The starting design was a 117-residue nanobody set against a helical face of an archaeal recombinase domain-containing protein.

Target sequence: MPLARWNVTSSVSKLGWLYTFDRYGWDVDEDNNFVENEKEQYWIEYIKVRHHENGISISQIARELNTWGVPTKRGKKWSHKQVSRILKTIH

Starting nanobody: QVQLAESGGGLVQPGGSLRLSCSASGGDFDFIPMGWYRQAPGKQRELVASIYSFRRSYTNYADSVKGRFTISRDNVEKRVYLEMNNLKPEDTAVYYCNAKDGDGSYWGQGTQVTVSS

The predicted pose of the binder on its target:
């Protein structure tokens, strides 16, 4: 059976939080409150400082994070697109 | 390129303490992840502790050392420390300092820790 009805961001209110569950830097606690993910917040700050203050390219940052074994929110590798998204997003 | 030098190893009785030190030169010390690994004879090198310390920090520990070992970092002196308490014979190994910088991984020469009665 397809899972299409469970793979939509417009589902029930509890599943509406799925959009924010996927947000790097944040978790949801047992009471459905957003809480900071401390390790991910570290890497957000690293990415922003290295790029904006130290002039390190987006591609080099992605390579560093992958070499160091730092996963994305979904447990995947960092790409230019994923690093760029961190730089554009208010966290 | 990062160069690392460990010190502080030695022979200690079970239950004793040692403090390892690693000096770093080269690289961008403020941004590089650093850690301690160990290798016992005939075994693979294993992570003991790592520290990521920039504006905020976090640490990781192997389960076997949690609560007994503490990693810390001094960005002014460019040093990383491993405070080892309640040492056990199983902690006997060569301890290596590690730093990652860009695509590279850099190691010190190692310092021997021997826990024996």
């Amino acid at each position: 059976m397809p899972l299409a009805r469970w793979n939509v961001t417009s589902s029930v209110s509890k599943l509406g939080w799925l959009y924010t569950f996927d947000r790097y830097g944040w978790d949801v606690d047992e009471d459905n409150n957003f809480v900071e993910n401390e390790k991910e917040q570290y890497w957000i700050e690293y990415i922003k400082v290295r790029h904006h203050e130290n002039g390190i390219s987006i591609s080099q940052i992605a390579r560093e994070l992958n070499t160091w074994g730092v996963p994305t929110k979904r447990g995947k590798k960092w790409s230019h697109k994923q690093v760029s998204r961190i730089l554009k997003t208010i966290h | 390129q990062v160069q690392l030098a460990e010190s502080g190893g030695g022979l200690v009785q079970p239950g004793g303490s040692l403090r390892l030190s690693c000096s770093a030169s080269g690289g961008d010390f403020d941004f590089i992840p650093m850690g301690w690994y160990r290798q016992a004879p005939g075994k693979q090198r294993e992570l003991v502790a790592s520290i990521y310390s920039f504006r905020r920090s976090y640490t990781n520990y192997a389960d076997s050392v949690k609560g007994r070992f503490t990693i810390s970092r001094d960005n002014v002196e460019k040093r990383v420390y491993l405070e080892m308490n309640n040492l056990k014979p199983e902690d006997t190994a060569v301890y290596y300092c590690n730093a990652k910088d860009g695509d590279g991984s850099y190691w010190g020469q190692g310092t021997q820790v021997t826990v024996s009665s």

Numbering runs sequentially along each chain, without an antibody scheme. CDR2 supplied much of the interface: its Y52, F54 and Y58 lay across a patch formed by target Y42, W43, Y46 and V49, while its R55 and R56 paired with target glutamates. In CDR1, D28 and F31 met target R50, and binder P33 joined CDR3 around target W68. All structures and binding outcomes here are predictions from modeled interfaces, not measurements.

## Mutant 1

P33D+Y52I+D103L was predicted to be harmful relative to the start. Binder P33 had rested on target W68, and binder Y52 on target Y42 and W43, while binder D103 was peripheral. The mutant could not be placed reliably. A new charge and a lost ring may both have suited this aromatic surface poorly.

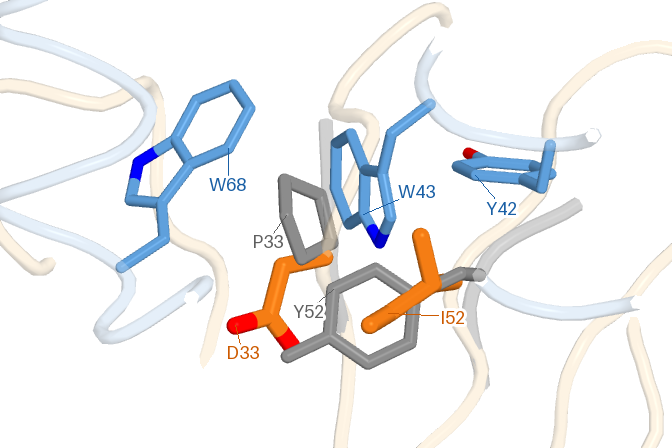
Y52I and P33D laid onto the earlier pose, with old side chains gray, new ones orange, and target Y42, W43 and W68 blue. Dashes in these pictures mark polar contacts in a single prediction; the discussion ignores those that don't recur across predictions.

## Mutant 2

With S53E+R56K+Y58H, predicted binding was reduced, and the model gave no dependable placement. Binder R56 had formed salt bridges with target E36 and E45, and binder Y58 had hydrogen bonded to target W43. Lysine and histidine may have lacked the reach, or the added glutamate may have clashed with the acidic surroundings.

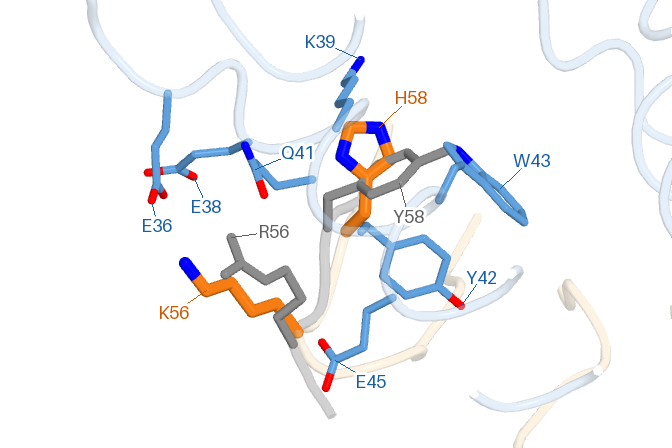
Y58H and R56K laid onto the earlier pose, near target E36, K39, Y42, W43 and E45.

## Mutant 3

P33F alone was expected to help greatly, and this mutant became the current lead. Like proline, phenylalanine lay against target W68, but its broad ring probably matched the indole better. Neighbors adjusted too: binder I32 reached that tryptophan and binder Y52 gained hydrogen bonds to target Y42 and W68, although binder F31 left target R50.

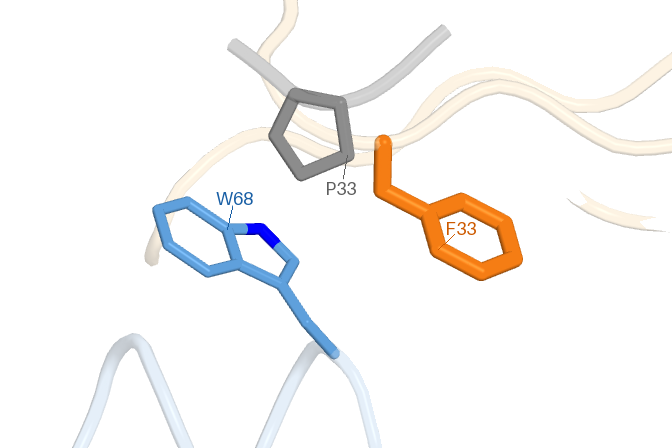
P33F beside target W68.

## Mutant 4

Y52G sharply reduced predicted binding. The tyrosine had nestled among target Y42, W43 and V70 and hydrogen bonded to the backbone of target W68. With glycine, no convincing complex emerged. I would infer that this side chain was an anchor, though glycine could also have loosened CDR2.

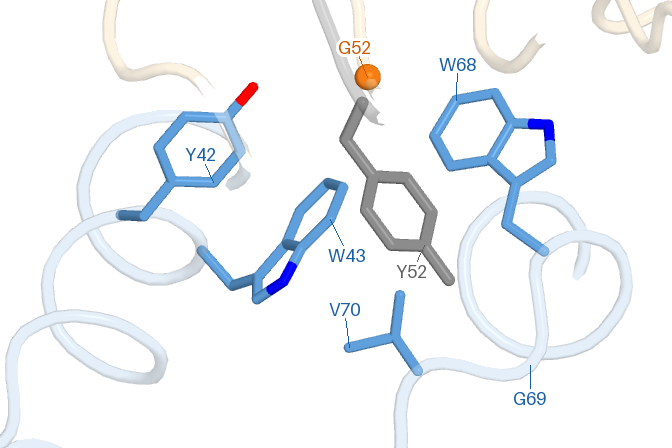
Y52G laid onto the earlier pose, with target Y42, W43, W68 and V70.

## Mutant 5

S53T+Y58M+G102F was expected to hurt. Binder position 53 still only grazed target Y42. The methionine kept the tyrosine's contacts with target K39 and Y42 and added W43, while the phenylalanine reached target R50, E64 and W68 where glycine had made little contact. These gains did not explain the result.

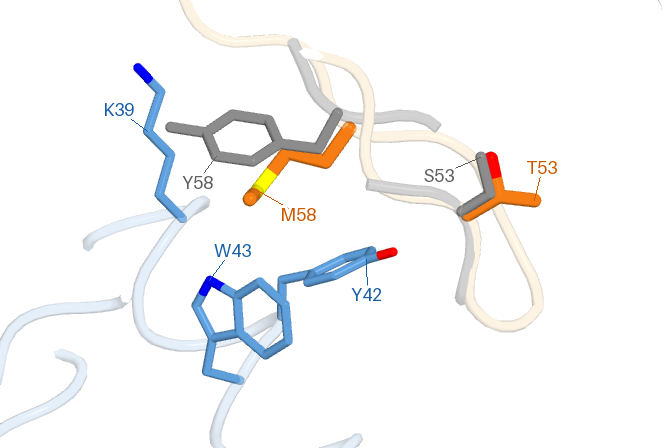
Y58M and S53T near target K39, Y42 and W43.

## Mutant 6

R55Y+D101Y+G102N was predicted to be very harmful. Binder R55 had made salt bridges to target E45 and E53; tyrosine still touched both but offered no charge. Binder Y101 only brushed target W68, and binder N102 gained hydrogen bonds as binder Y52 lost its own. The missing charge was a plausible cause, though it was not isolated.

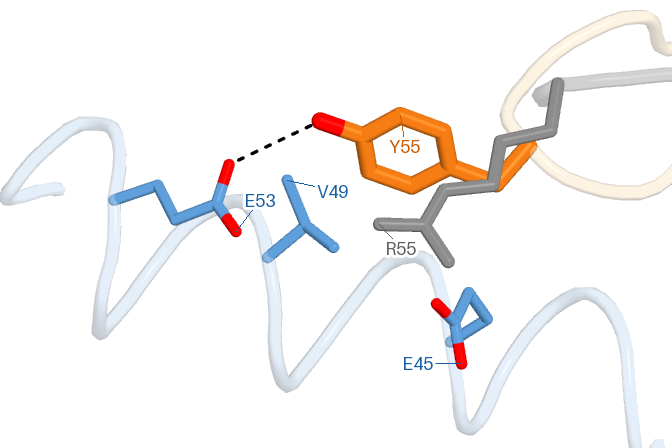
R55Y near target E45, V49 and E53, with the old binder laid onto the new pose.

## Mutant 7

F33Y+Y52F improved predicted binding, and both edits passed into the current lead. In effect, a hydroxyl moved from one ring to the other. Binder Y33 now reached target W43 as well as W68. Binder F52 gave up target V70 and the hydrogen bond to the W68 backbone, but settled against target Y46 and W68 while keeping Y42 and W43. Together the rings seemed to fit the aromatic patch more closely.

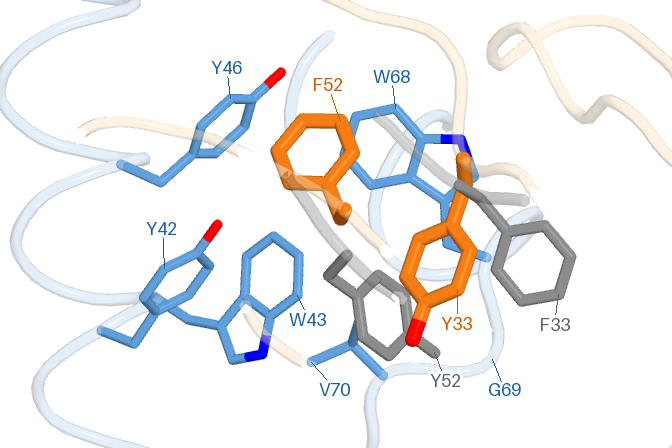
Y52F and F33Y among target Y42, W43, Y46 and W68.

## Mutant 8

For Y33F+R56G+G102T, predicted binding was reduced. Binder position 33 kept its partners without the hydroxyl, and binder T102 traded a backbone hydrogen bond to target T67 for contact with E64. Binder G56 retained the backbone bond to target Y42 but had no side chain to lay against it, which may have been the cost.

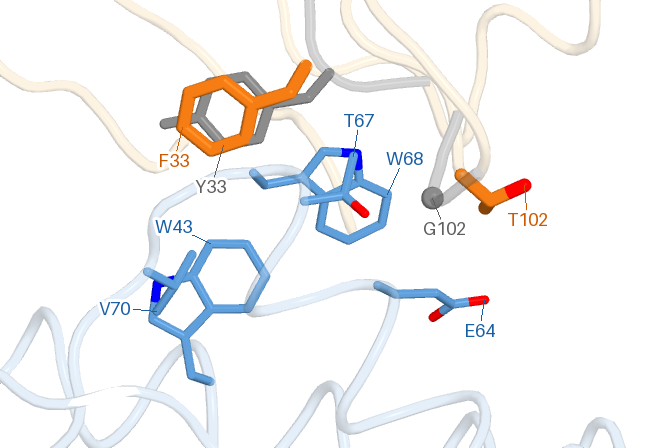
G102T and Y33F with target W43, E64, T67 and W68.

## Mutant 9

I32L+S57D+G102T was predicted to be helpful, and all three edits entered the current lead. Binder position 32 had no lasting target contact before or after, and binder position 57 still only skimmed target Y42. The clearest change was at binder T102, which leaned on target R63 and E64 in place of glycine's backbone bond to target T67. Since G102T also appeared in mutant 8, it could not take the credit alone.

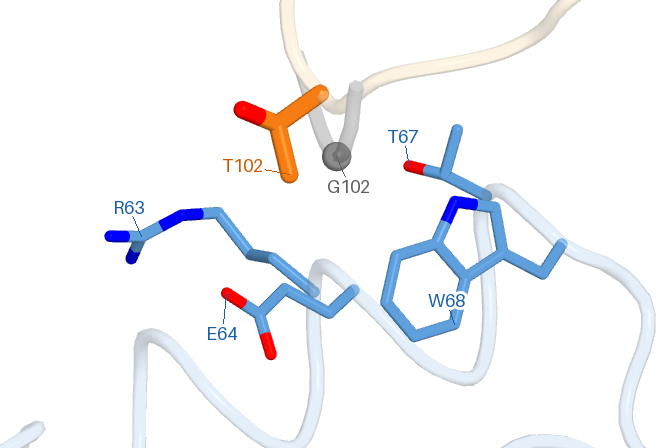
G102T beside target R63, E64, T67 and W68.

## Mutant 10

R56L+Y58M was expected to hurt badly. Leucine preserved the backbone hydrogen bond to target Y42, but lost arginine's packing against that ring and its salt bridge to target E45. Methionine touched the same residues as the tyrosine had. The lost ion pair was the visible suspect, although a flexible chain may also have replaced a flat ring poorly.

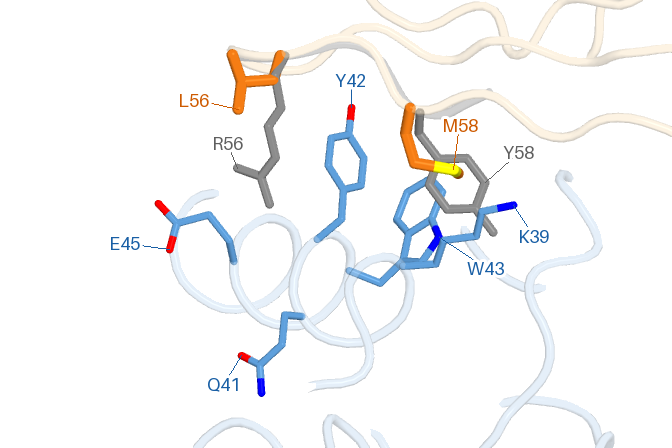
Y58M and R56L near target K39, Y42, W43 and E45.

## Mutant 11

R55W+D101V+T102W greatly reduced predicted binding and left the docking uncertain. The edits removed the arginine that had bridged target E45 and E53, took away a peripheral aspartate, and put a bulky indole where threonine had met target R63 and E64. Lost charge pairing or crowding could have been responsible.

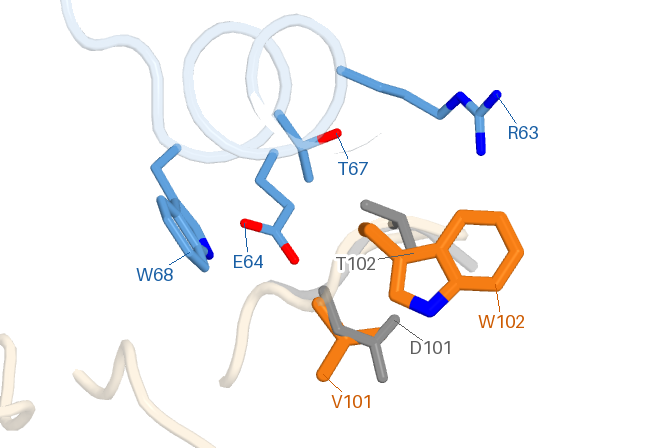
T102W and D101V with target R63, E64, T67 and W68.

## Mutant 12

F54M+Y58Q+T59Y was predicted to be strongly harmful, with no trustworthy arrangement to inspect. Binder F54 had covered target Y46, V49 and R50, and binder Y58 had covered target K39, Y42 and W43, whereas binder T59 was marginal. Removing both rings presumably stripped away much of the nonpolar fit.

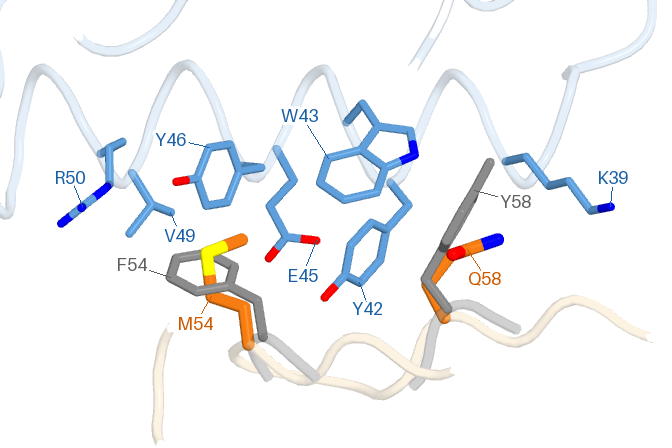
F54M and Y58Q near target K39, Y42, W43, Y46, V49 and R50.

## Mutant 13

With F52N+F54L+Y58W, predicted binding was again much reduced. The model found no reliable seat for the nanobody. Polar asparagine replaced the ring lodged among target Y42, W43, Y46 and W68, a likely penalty, but the other edits also reshaped side chains that had been well engaged.

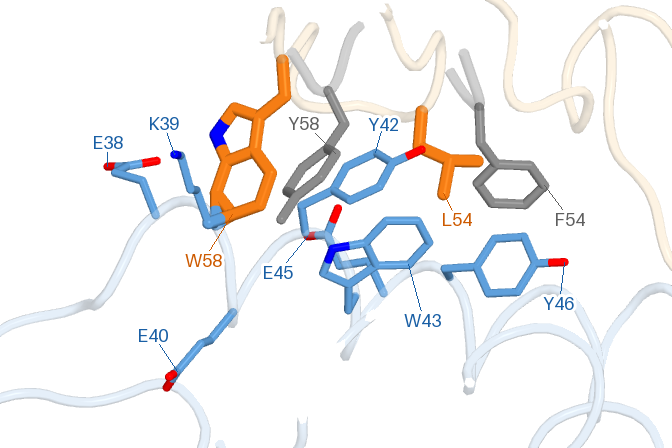
F54L and Y58W with target K39, Y42, W43 and Y46.

## Mutant 14

Y33R+F52E+R55Y was expected to hurt severely, and its binding geometry was unresolved. Charges replaced the rings facing target W43 and W68, while a ring replaced the charge facing target E45 and E53. The chemistry was probably mismatched in both places.

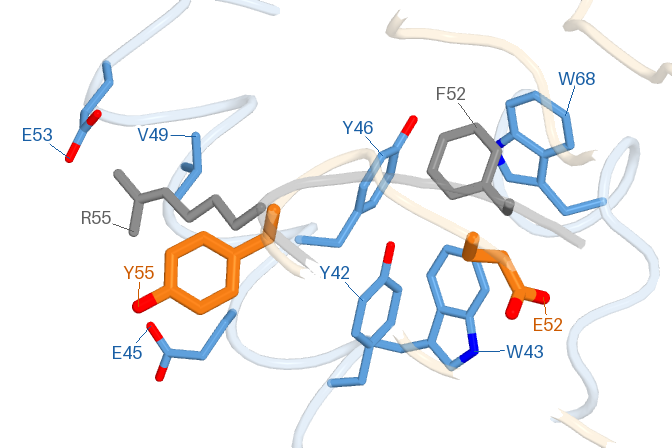
F52E and R55Y near target Y42, W43, E45, Y46, E53 and W68.

## Mutant 15

Y58F+D101H was predicted to be very harmful. Without its hydroxyl, binder position 58 kept target K39 and Y42 but lost W43. Binder Y33 also parted from that tryptophan, and binder F52 from target Y46. Binder position 101 stayed at the fringe, so I would suspect the hydroxyl helped seat the aromatic cluster, though an indirect effect of the histidine remained possible.

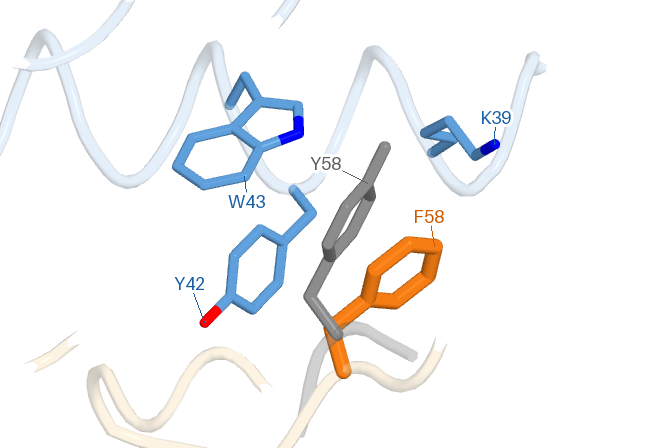
Y58F beside target K39, Y42 and W43.

## Mutant 16

Y33E by itself greatly reduced predicted binding. Glutamate still touched target W68 but no longer reached W43. A carboxylate is costly to remove from water and offers little nonpolar surface, so this result, together with P33F, pointed to a preference for an aromatic ring here.

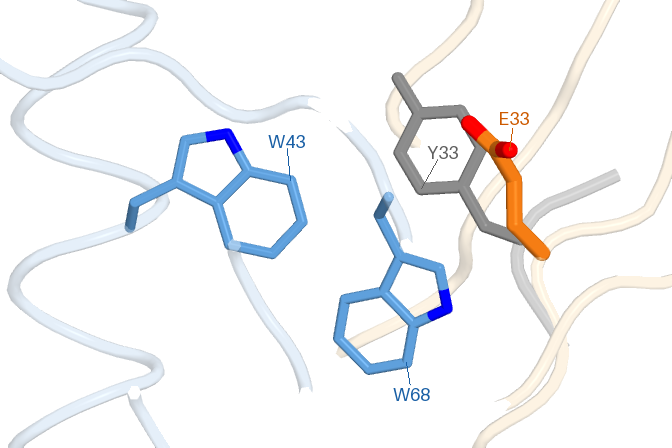
Y33E with target W43 and W68.

## Mutant 17

F54Y+D101E was predicted to be harmless, with binding about unchanged, and the current lead was retained. The tyrosine preserved phenylalanine's contacts with target Y46, V49 and R50 and added a hydrogen bond to target N54. Binder E101 gained a backbone bond to target W68. Such bonds may merely have replaced ones made with water.

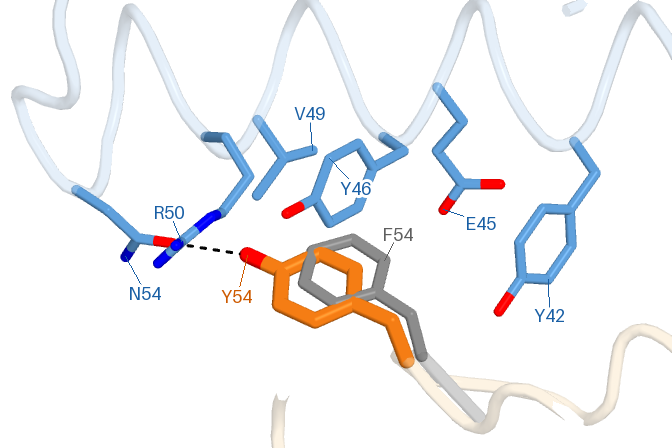
F54Y among target Y42, Y46, V49, R50 and N54.

## The resulting design and its target

The best design was mutant 9, carrying I32L+P33Y+Y52F+S57D+G102T relative to the start. Its predicted binding was greatly improved overall, and its interface was modeled with confidence.

Final nanobody: QVQLAESGGGLVQPGGSLRLSCSASGGDFDFLYMGWYRQAPGKQRELVASIFSFRRDYTNYADSVKGRFTISRDNVEKRVYLEMNNLKPEDTAVYYCNAKDTDGSYWGQGTQVTVSS

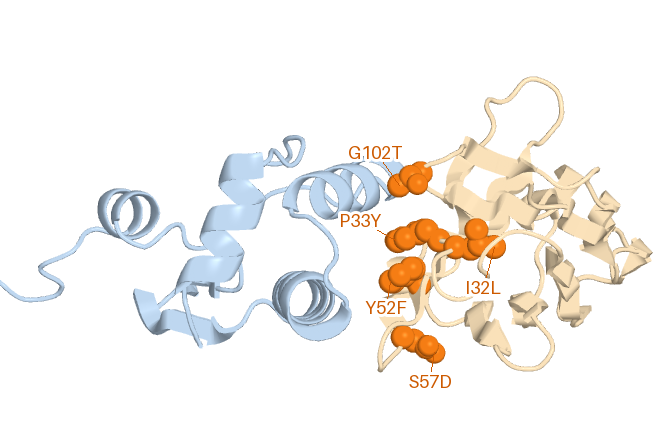
The final complex, with the target pale blue, the binder pale orange and side chains that differ from the start as orange spheres.

Above all, the predictions favored aromatic rings against target Y42, W43, Y46 and W68. On the binder, that meant phenylalanine or tyrosine at 33 and 52, the positions best supported by single edits, with Y33 and F52 the preferred pair. Either ring appeared acceptable at binder 54, over target Y46, V49 and R50. Tyrosine was favored at binder 58, although its replacements always came with other edits.

Around that core, the predictions favored keeping binder R55 and R56 opposite target E45 and E53, again on evidence from combined edits. Threonine at binder 102 fitted beside target R63 and E64. Hydrogen bonds completed the modeled interface, running from the CDR2 backbone to target Y42, from the binder K100 backbone to target W68, and from binder N60 to target K39.

The changes to avoid were charged or very small residues in the aromatic core and loss of the arginines at its edge. Extra contacts alone did not ensure better predicted binding.